Designing a nanobody against a bacterial haloacid dehalogenase

The target is a bacterial protein of the haloacid dehalogenase family.

Target sequence: MSIKNIIFDLGGVILEIDYRRTYDAFHKLGASNLDKLYSSLAQDVFFDDFETGKITSELFRATINDRLNIKVSDNQFDNAWNAMLVDLPRDRLELIKSLQKKYKVFLLSNANAIHIDAVFSMCHQLYGFNVFQDYFDKDYYSYQIGKRKPHPEAFLHVMHENKIQANETLFVDDVLQNIQGAQCVDLHVMHIDKNRSIFNVVDFL

The binder is a nanobody, numbered sequentially here, without an antibody numbering scheme.

Starting sequence: EVQLVESGGGLVQAGGSLRLSCVASGITVSTSLLAWYRQPPGNERDWVATIGRRRIVYADSVKGRFTVSRDNAKNTLYLQMNSLEPEDTATYYCWDYLSKIWGQGTLVTVSS

Predicted starting complex, target first:
């Protein structure tokens, strides 16, 4: 087995996420029924549509304001929505940069436009440039390509556009369903959990 | 030369079950990357499930209710649909990723 390519997830792998921060932020804005919103997030086509670009940020904000019984400005909304974005640690990015010397490295993230704008702003604030354009051969975001994990088309899109083979490619993600989706298209996988971080990737190469 | 033929659709009451079949020719079901899709009336085709060599992956809307399987001797892909809801009403298609061939579809109607 000879790995030539690596596809990384963003959230929970490179980017530190804390969902409680977004919960607390909306609670401070006067939102009610946050627990019901959370359960709806897991099984709600509306959130999938936002992550595949079928719903604009304006419609998303308006709909969530209505569901939470609040009327906040776009800036207040985005500050609460983006609160879960904690940190983009340098040591994880340096690992990725070092892997680029030997491997083609890609990013495939289930994401929405509001979060990714904030991630790019965080990246510029922390490092002075867009590390995703420099440290990855190509970065992919579900809302831009119209395809999300674990749907096989998301993985196939990356492989076909870059002419890479599944049997030479390692996919790294912390969400079990996405790992299963990648296995469905014969990608090699590394599931990140409590006992394994992105720094274990060298054991899979 | 690749052909996929769906069957087993029909009318069923909510809470009921149906099993759909997709008979393949020109490909070998046991080694192919195959999917079920569905098209609700007046809407785009939605992904339902995909079966690869080692794994099956399901859309969240059907997980736990639908099961994909195959019979290699009959070169047939199956979709077992349980606990059907009116929202499951659609024309169901099988799809081969490599050849990019759709079947003709089979209509499932779930009444309340």
């Amino acid at each position: 087995m000879s790995i030539k390519n690596i596809i990384f997830d963003l959230g929970g792998v490179i980017l530190e996420i804390d969902y409680r921060r977004t919960y607390d932020a909306f609670h401070k804005l006067g939102a009610s029924n946050l627990d019901k919103l959370y359960s709806s997030l897991a099984q709600d086509v509306f959130f999938d549509d936002f992550e595949t670009g079928k719903i604009t940020s304006e419609l998303f904000r308006a709909t969530i304001n209505d569901r939470l019984n609040i009327k906040v400005s776009d800036n207040q909304f985005d500050n609460a929505w983006n609160a879960m974005l904690v940190d983009l640690p340098r040591d994880r990015l340096e690992l990725i940069k070092s892997l680029q010397k030997k491997y083609k490295v890609f990013l495939l993230s289930n994401a929405n436009a509001i979060h990714i704008d904030a991630v790019f702003s965080m990246c510029h604030q922390l490092y002075g440039f867009n590390v995703f354009q420099d440290y990855f051969d190509k970065d992919y975001y579900s809302y831009q390509i119209g395809k999300r994990k674990p749907h096989p088309e998301a993985f196939l899109h990356v492989m076909h556009e870059n002419k890479i083979q599944a049997n030479e490619t390692l996919f790294v993600d912390d969400v079990l369903q996405n790992i299963q989706g990648a296995q469905c298209v014969d990608l090699h996988v590394m599931h990140i959990d409590k006992n394994r971080s992105i720094f274990n990737v060298v054991d899979f190469l | 030369e690749v052909q996929l033929v769906e069957s087993g659709g029909g009318l069923v009451q909510a809470g009921g079950s149906l099993r759909l079949s997709c008979v393949a020719s020109g490909i070998t079901v046991s080694t192919s990357l195959l999917a079920w899709y569905r098209q609700p009336p007046g809407n785009e085709r939605d992904w339902v499930a995909t079966i690869g060599r080692r794994r099956i992956v399901y859309a969240d809307s059907v997980k736990g209710r639908f099961t994909v399987s195959r019979d290699n001797a009959k070169n047939t892909l199956y979709l077992q649909m349980n606990s059907l809801e009116p929202e499951d009403t659609a024309t169901y298609y099988c799809w081969d990723y490599l050849s990019k061939i759709w079947g003709q579809g089979t209509l499932v109607t779930v009444s309340s």

The site is a mostly helical patch of the target, centred on Pro150 to Leu156 and Gln177 to Asp186. All structures and outcomes here are computed predictions of the interface, not measurements. Each mutant is compared with the parent sequence, meaning the best design so far.

Is Arg55Ile + Val57His + Tyr97Trp predicted to improve on the parent sequence? No, it is a large step backward, with no reliable pose. The edits remove CDR2's hydrogen bond from Arg55 to target Gln183 and enlarge two residues touching target Pro152, but their effects cannot be separated.

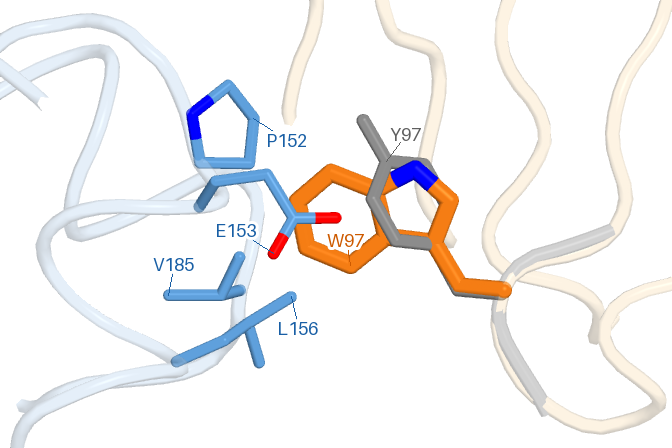
Tyr97Trp overlaid on the parent's pose near target Pro152, Glu153, Leu156 and Val185, with the old side chain gray, the new one orange and target residues blue. Here and below, any dashes link polar atoms that lie close in one sampled model; the description keeps to bonds found in a majority of the models.

True or false: Arg53His strengthens predicted binding. False; it weakens, and the pose becomes uncertain. Arg53, in CDR2, only grazes target Asp186, but a shorter, mostly neutral histidine may suit that acidic neighbour less well.

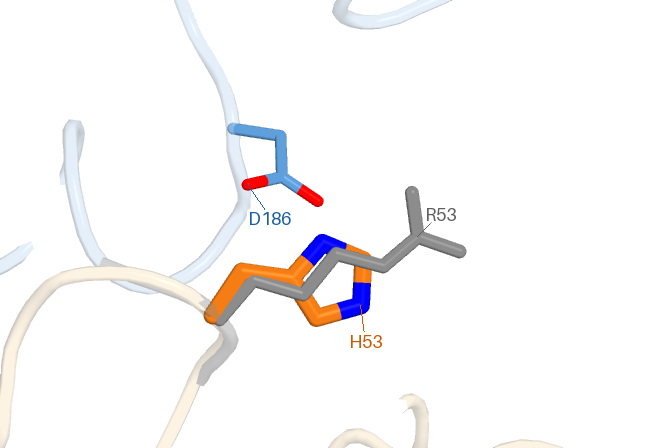
Arg53His overlaid on the parent's pose beside target Asp186.

Does Tyr97Pro help or hurt in the model? It helps greatly. In CDR3, tyrosine touched target Pro152, Glu153 and Leu156, while proline keeps only Pro152. The small, rigid ring seems to let the binder resettle: framework Tyr37 switches its hydrogen bond from target His151 to Glu153, Glu44 reaches target Lys54, and the Tyr58 backbone bonds to target Gln177. This mutant becomes the parent sequence.

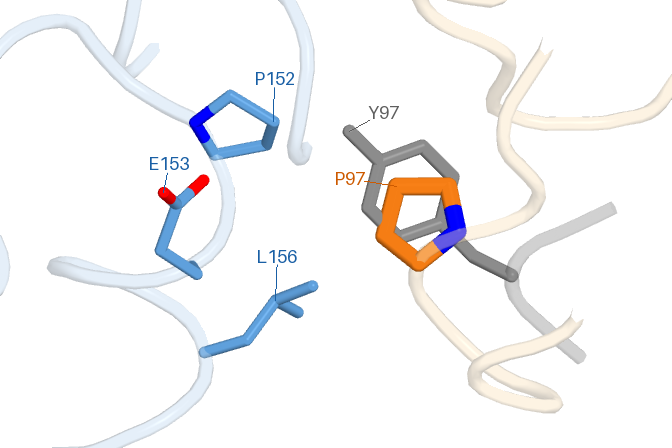
Tyr97Pro with target Pro152, Glu153 and Leu156.

Does Trp95Tyr raise, lower or preserve predicted binding? It raises it, and the edit is kept. Both CDR3 rings rest against target Glu153, and binder Val57 now also meets target Gly181. The smaller aromatic may allow a closer fit.

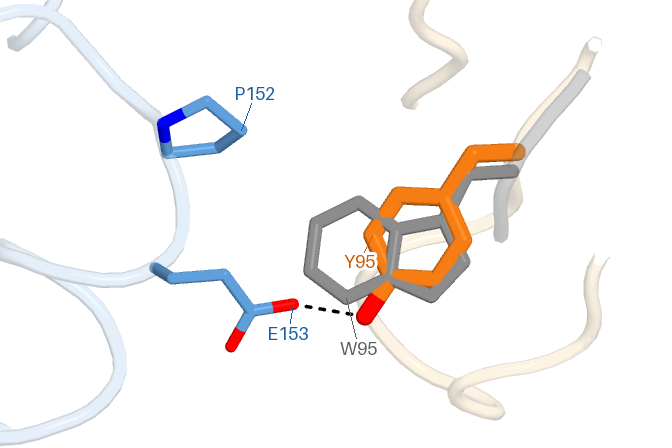
Trp95Tyr with target Pro152 and Glu153.

Is Leu33Phe + Arg53Lys + Arg55Gln expected to help or harm binding? It helps, and all three edits carry forward. In CDR1, phenylalanine adds target Leu156 to leucine's contacts with Cys184 and Val185, plausibly covering this hydrophobic patch better. Gln55 retains arginine's contacts with target Gln180, Gln183 and Cys184, hydrogen bond included. Lys53 gives up a salt bridge that arginine had by now formed with target Asp186. No single edit can claim the gain.

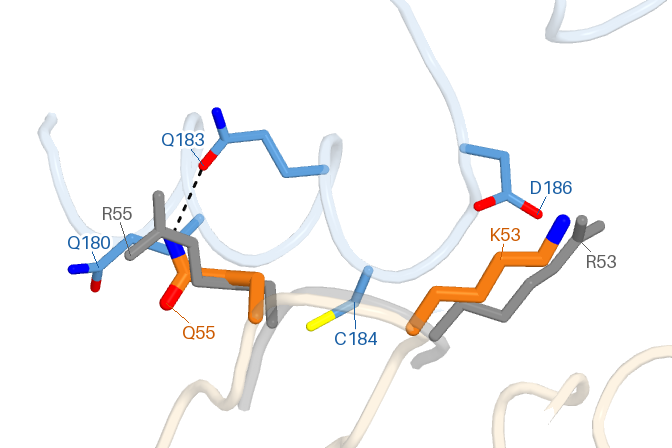
Arg55Gln and Arg53Lys with target Gln180, Gln183, Cys184 and Asp186.

Does Val57Leu leave predicted binding intact? No, it impairs it severely, and no convincing pose emerges. Valine sits against target Gln180 and Gly181. Glycine lets a neighbour come very close to the helix, which may leave little room for a longer side chain.

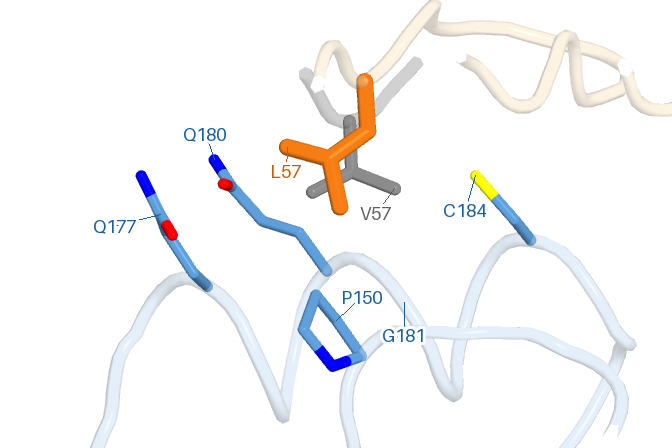
Val57Leu with target Pro150, Gln177, Gln180, Gly181 and Cys184.

Does Phe33Leu + Gln55Gly + Val57Ile beat the parent sequence in the prediction? No, it falls far behind. Leu33 loses target Leu156, and Gly55 loses the hydrogen bond to target Gln183. Ile57 adds target Pro150 and Gln177, and binder Arg54 reaches target Gln183 and Asp186. These extra contacts evidently do not compensate, though the responsible edit is unclear.

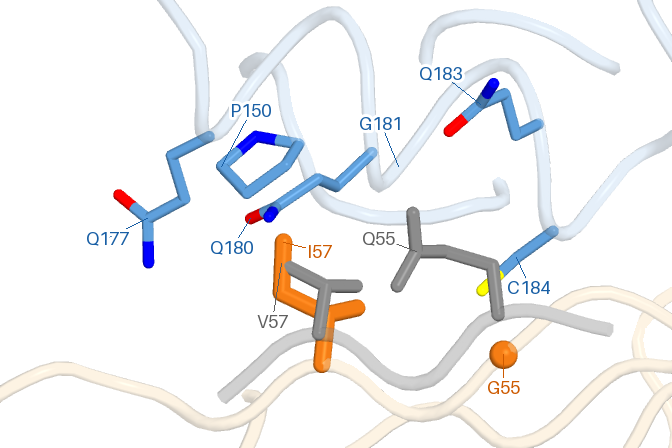
Val57Ile and Gln55Gly with target Pro150, Gln177, Gln180, Gly181, Gln183 and Cys184.

True or false: Val57Thr improves modelled binding. False; it gets much weaker, without a dependable pose. Threonine has nearly valine's shape but swaps a methyl for a hydroxyl. The spot against target Gln180 and Gly181 therefore seems to need a nonpolar surface as well as the right size.

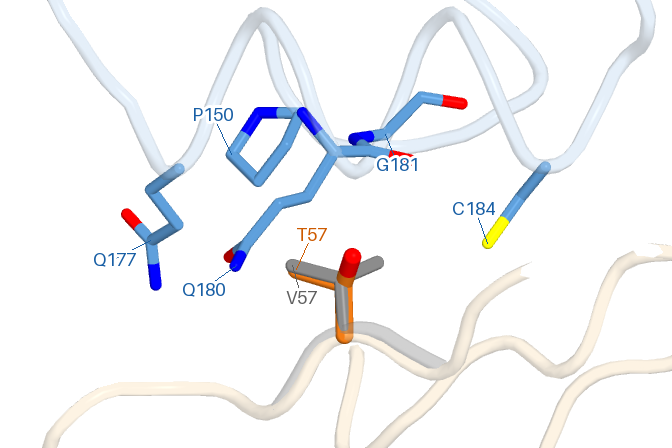
Val57Thr overlaid on the parent's pose near target Pro150, Gln177, Gln180, Gly181 and Cys184.

Is Tyr95Lys predicted to help or hurt? It hurts badly. A positive charge looks a natural partner for target Glu153, yet lysine makes no lasting target contact, and binder Glu44 loses target Lys54. The ring's broad face probably matters more here than charge.

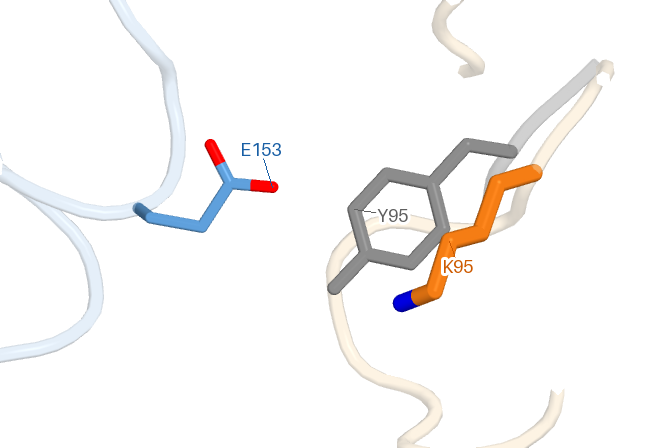
Tyr95Lys beside target Glu153.

Does Ile56Phe + Tyr58Thr + Leu98Met raise, lower or preserve computed binding? It roughly preserves it, and the parent sequence stays. Position 56 still only brushes target Cys184. Position 58 keeps its bond to target Gln177, understandably, since that bond uses the binder's backbone. Met98 leans more fully on target Leu156, while binder Gln55 and Val57 lose target Gln180 and Gly181 respectively.

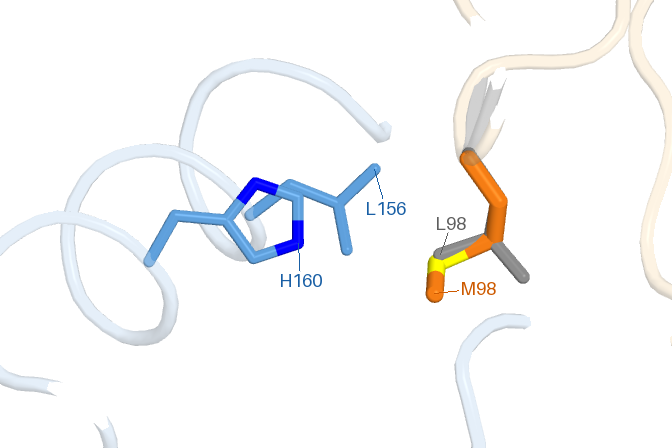
Leu98Met with target Leu156 and His160.

Does Gln55Tyr help or harm predicted binding? It harms it. Tyrosine still touches target Gln183 but loses the hydrogen bond, along with target Gln180 and Cys184. A bulky, stiff ring may fit poorly along this helix face.

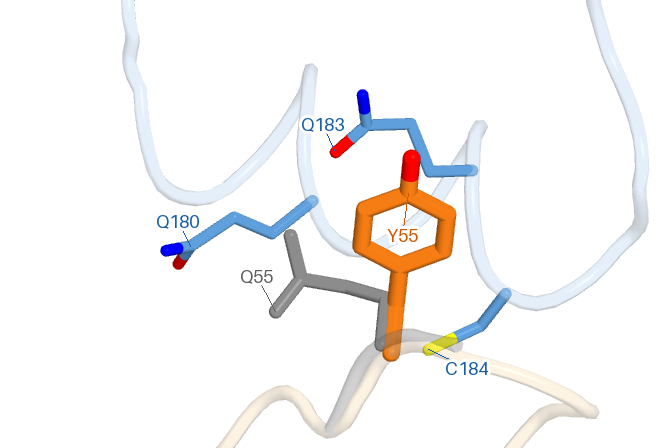
Gln55Tyr with target Gln180, Gln183 and Cys184.

Is binding expected to survive Phe33Leu + Gly52Leu + Val57Tyr? No, it suffers heavily, and the model finds no trustworthy pose. Besides shrinking residue 33, the edits add CDR2 bulk where Gly52 skimmed target Cys184 and Val57 met target Gly181. Crowding is plausible, though no edit is isolated.

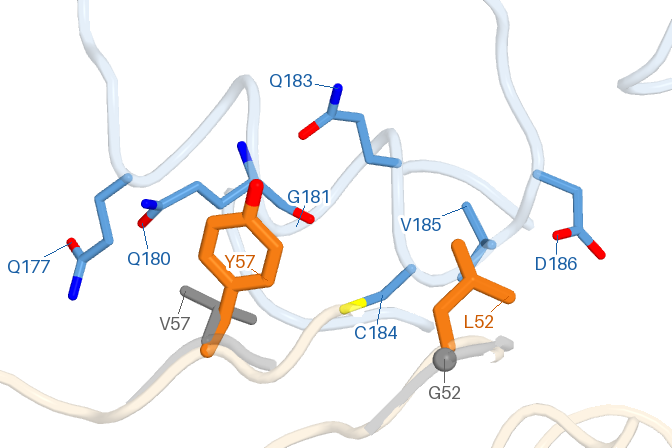
Val57Tyr and Gly52Leu overlaid on the parent's pose near target Gln177 and Gln180 to Asp186.

Is Lys53Arg + Gln55Asn + Tyr95Arg a predicted improvement? No, it is a step backward. Arg95 forms a salt bridge with target Glu153, Asn55 bonds to the backbone of target Gln180 instead of to Gln183, and Arg53 makes only glancing contacts. Binder Phe33 also loses target Cys184. In this combination, a new salt bridge is not enough.

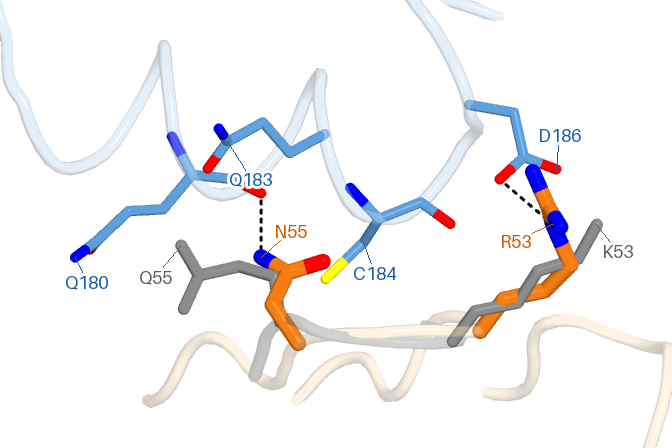
Gln55Asn and Lys53Arg with target Gln180, Gln183, Cys184 and Asp186.

True or false: Ala35Gly + Gly52Arg + Tyr58Asp strengthens computed binding. False; it is far weaker, with no credible pose. Ala35 lay lightly against target Pro152, Gly52 was close to target Cys184, and Tyr58 bonded through its backbone to target Gln177. Arginine may not fit where glycine did, but any of the edits could contribute.

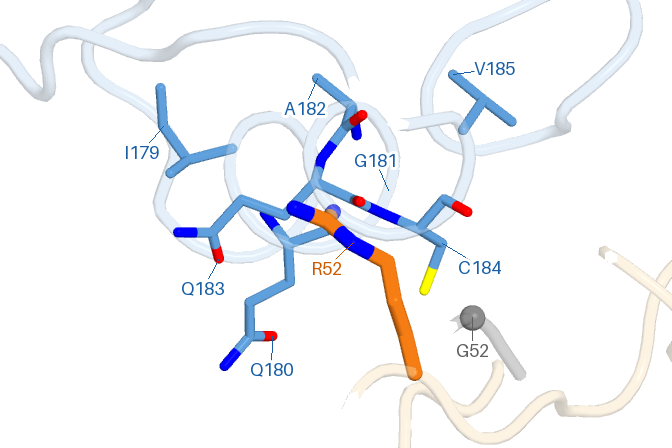
Gly52Arg overlaid on the parent's pose near target Ile179 to Val185.

Does Gln55Gly alone help or hurt in the model? Neither, so the parent sequence stays. Glycine loses target Gln180 and Gln183 and hardly reaches Cys184, while binder Glu44 and Tyr95 also lose contacts. The contacts do not explain the tie. It does suggest that tyrosine's trouble here was bulk, and that the earlier loss with Phe33Leu + Gln55Gly + Val57Ile depended on the other edits.

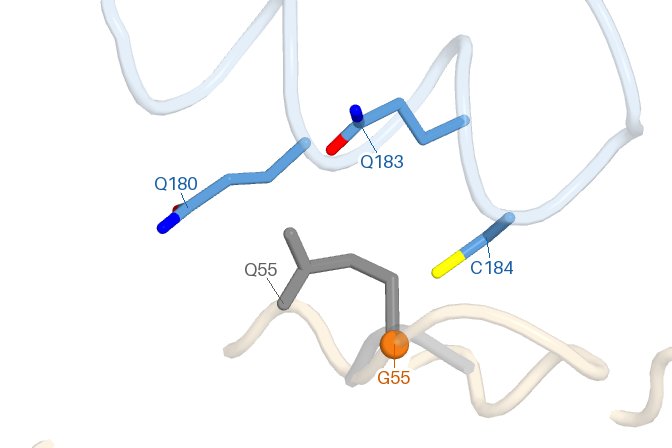
Gln55Gly with target Gln180, Gln183 and Cys184.

The best design overall is Leu33Phe + Arg53Lys + Arg55Gln + Trp95Tyr + Tyr97Pro, predicted to bind far better than the start, with a confidently modelled interface.

Final sequence: EVQLVESGGGLVQAGGSLRLSCVASGITVSTSFLAWYRQPPGNERDWVATIGKRQIVYADSVKGRFTVSRDNAKNTLYLQMNSLEPEDTATYYCYDPLSKIWGQGTLVTVSS

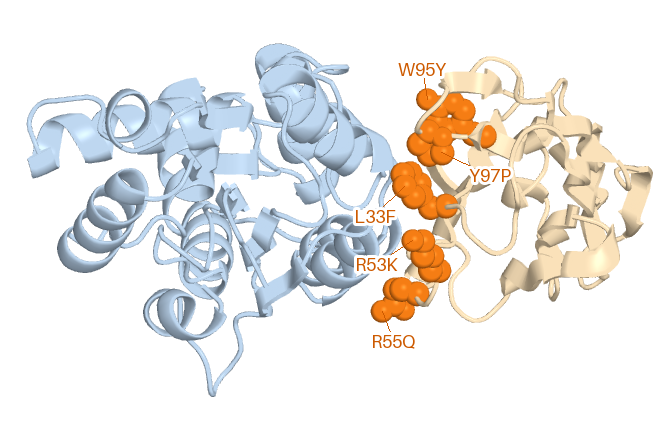
The final complex, with the target pale blue, the binder pale orange and side chains that differ from the start as orange spheres.

So what does this target want? The predictions favor a compact proline at binder position 97 against target Pro152, tyrosine at 95 against target Glu153, and a small, nonpolar valine at 57 against target Gln180 and Gly181. Phenylalanine at 33 appears to suit target Leu156, Cys184 and Val185, though it was never tested alone. Glutamine at 55 bonds to target Gln183, but glycine does about as well. Around this core, binder Tyr37 bonds to target Glu153, Glu44 pairs with target Lys54, Trp47 covers target Pro150 and His151, Thr50 meets target Cys184, and Asp60 and the backbone of 58 hold target Gln177.

The predictions argue against a larger or more polar residue at binder position 57, tyrosine at 55, histidine at 53 and a positive charge in place of the ring at 95. Less certainly, they also discourage bulk at Gly52. Here, close fit seems to count for more than extra contacts or salt bridges.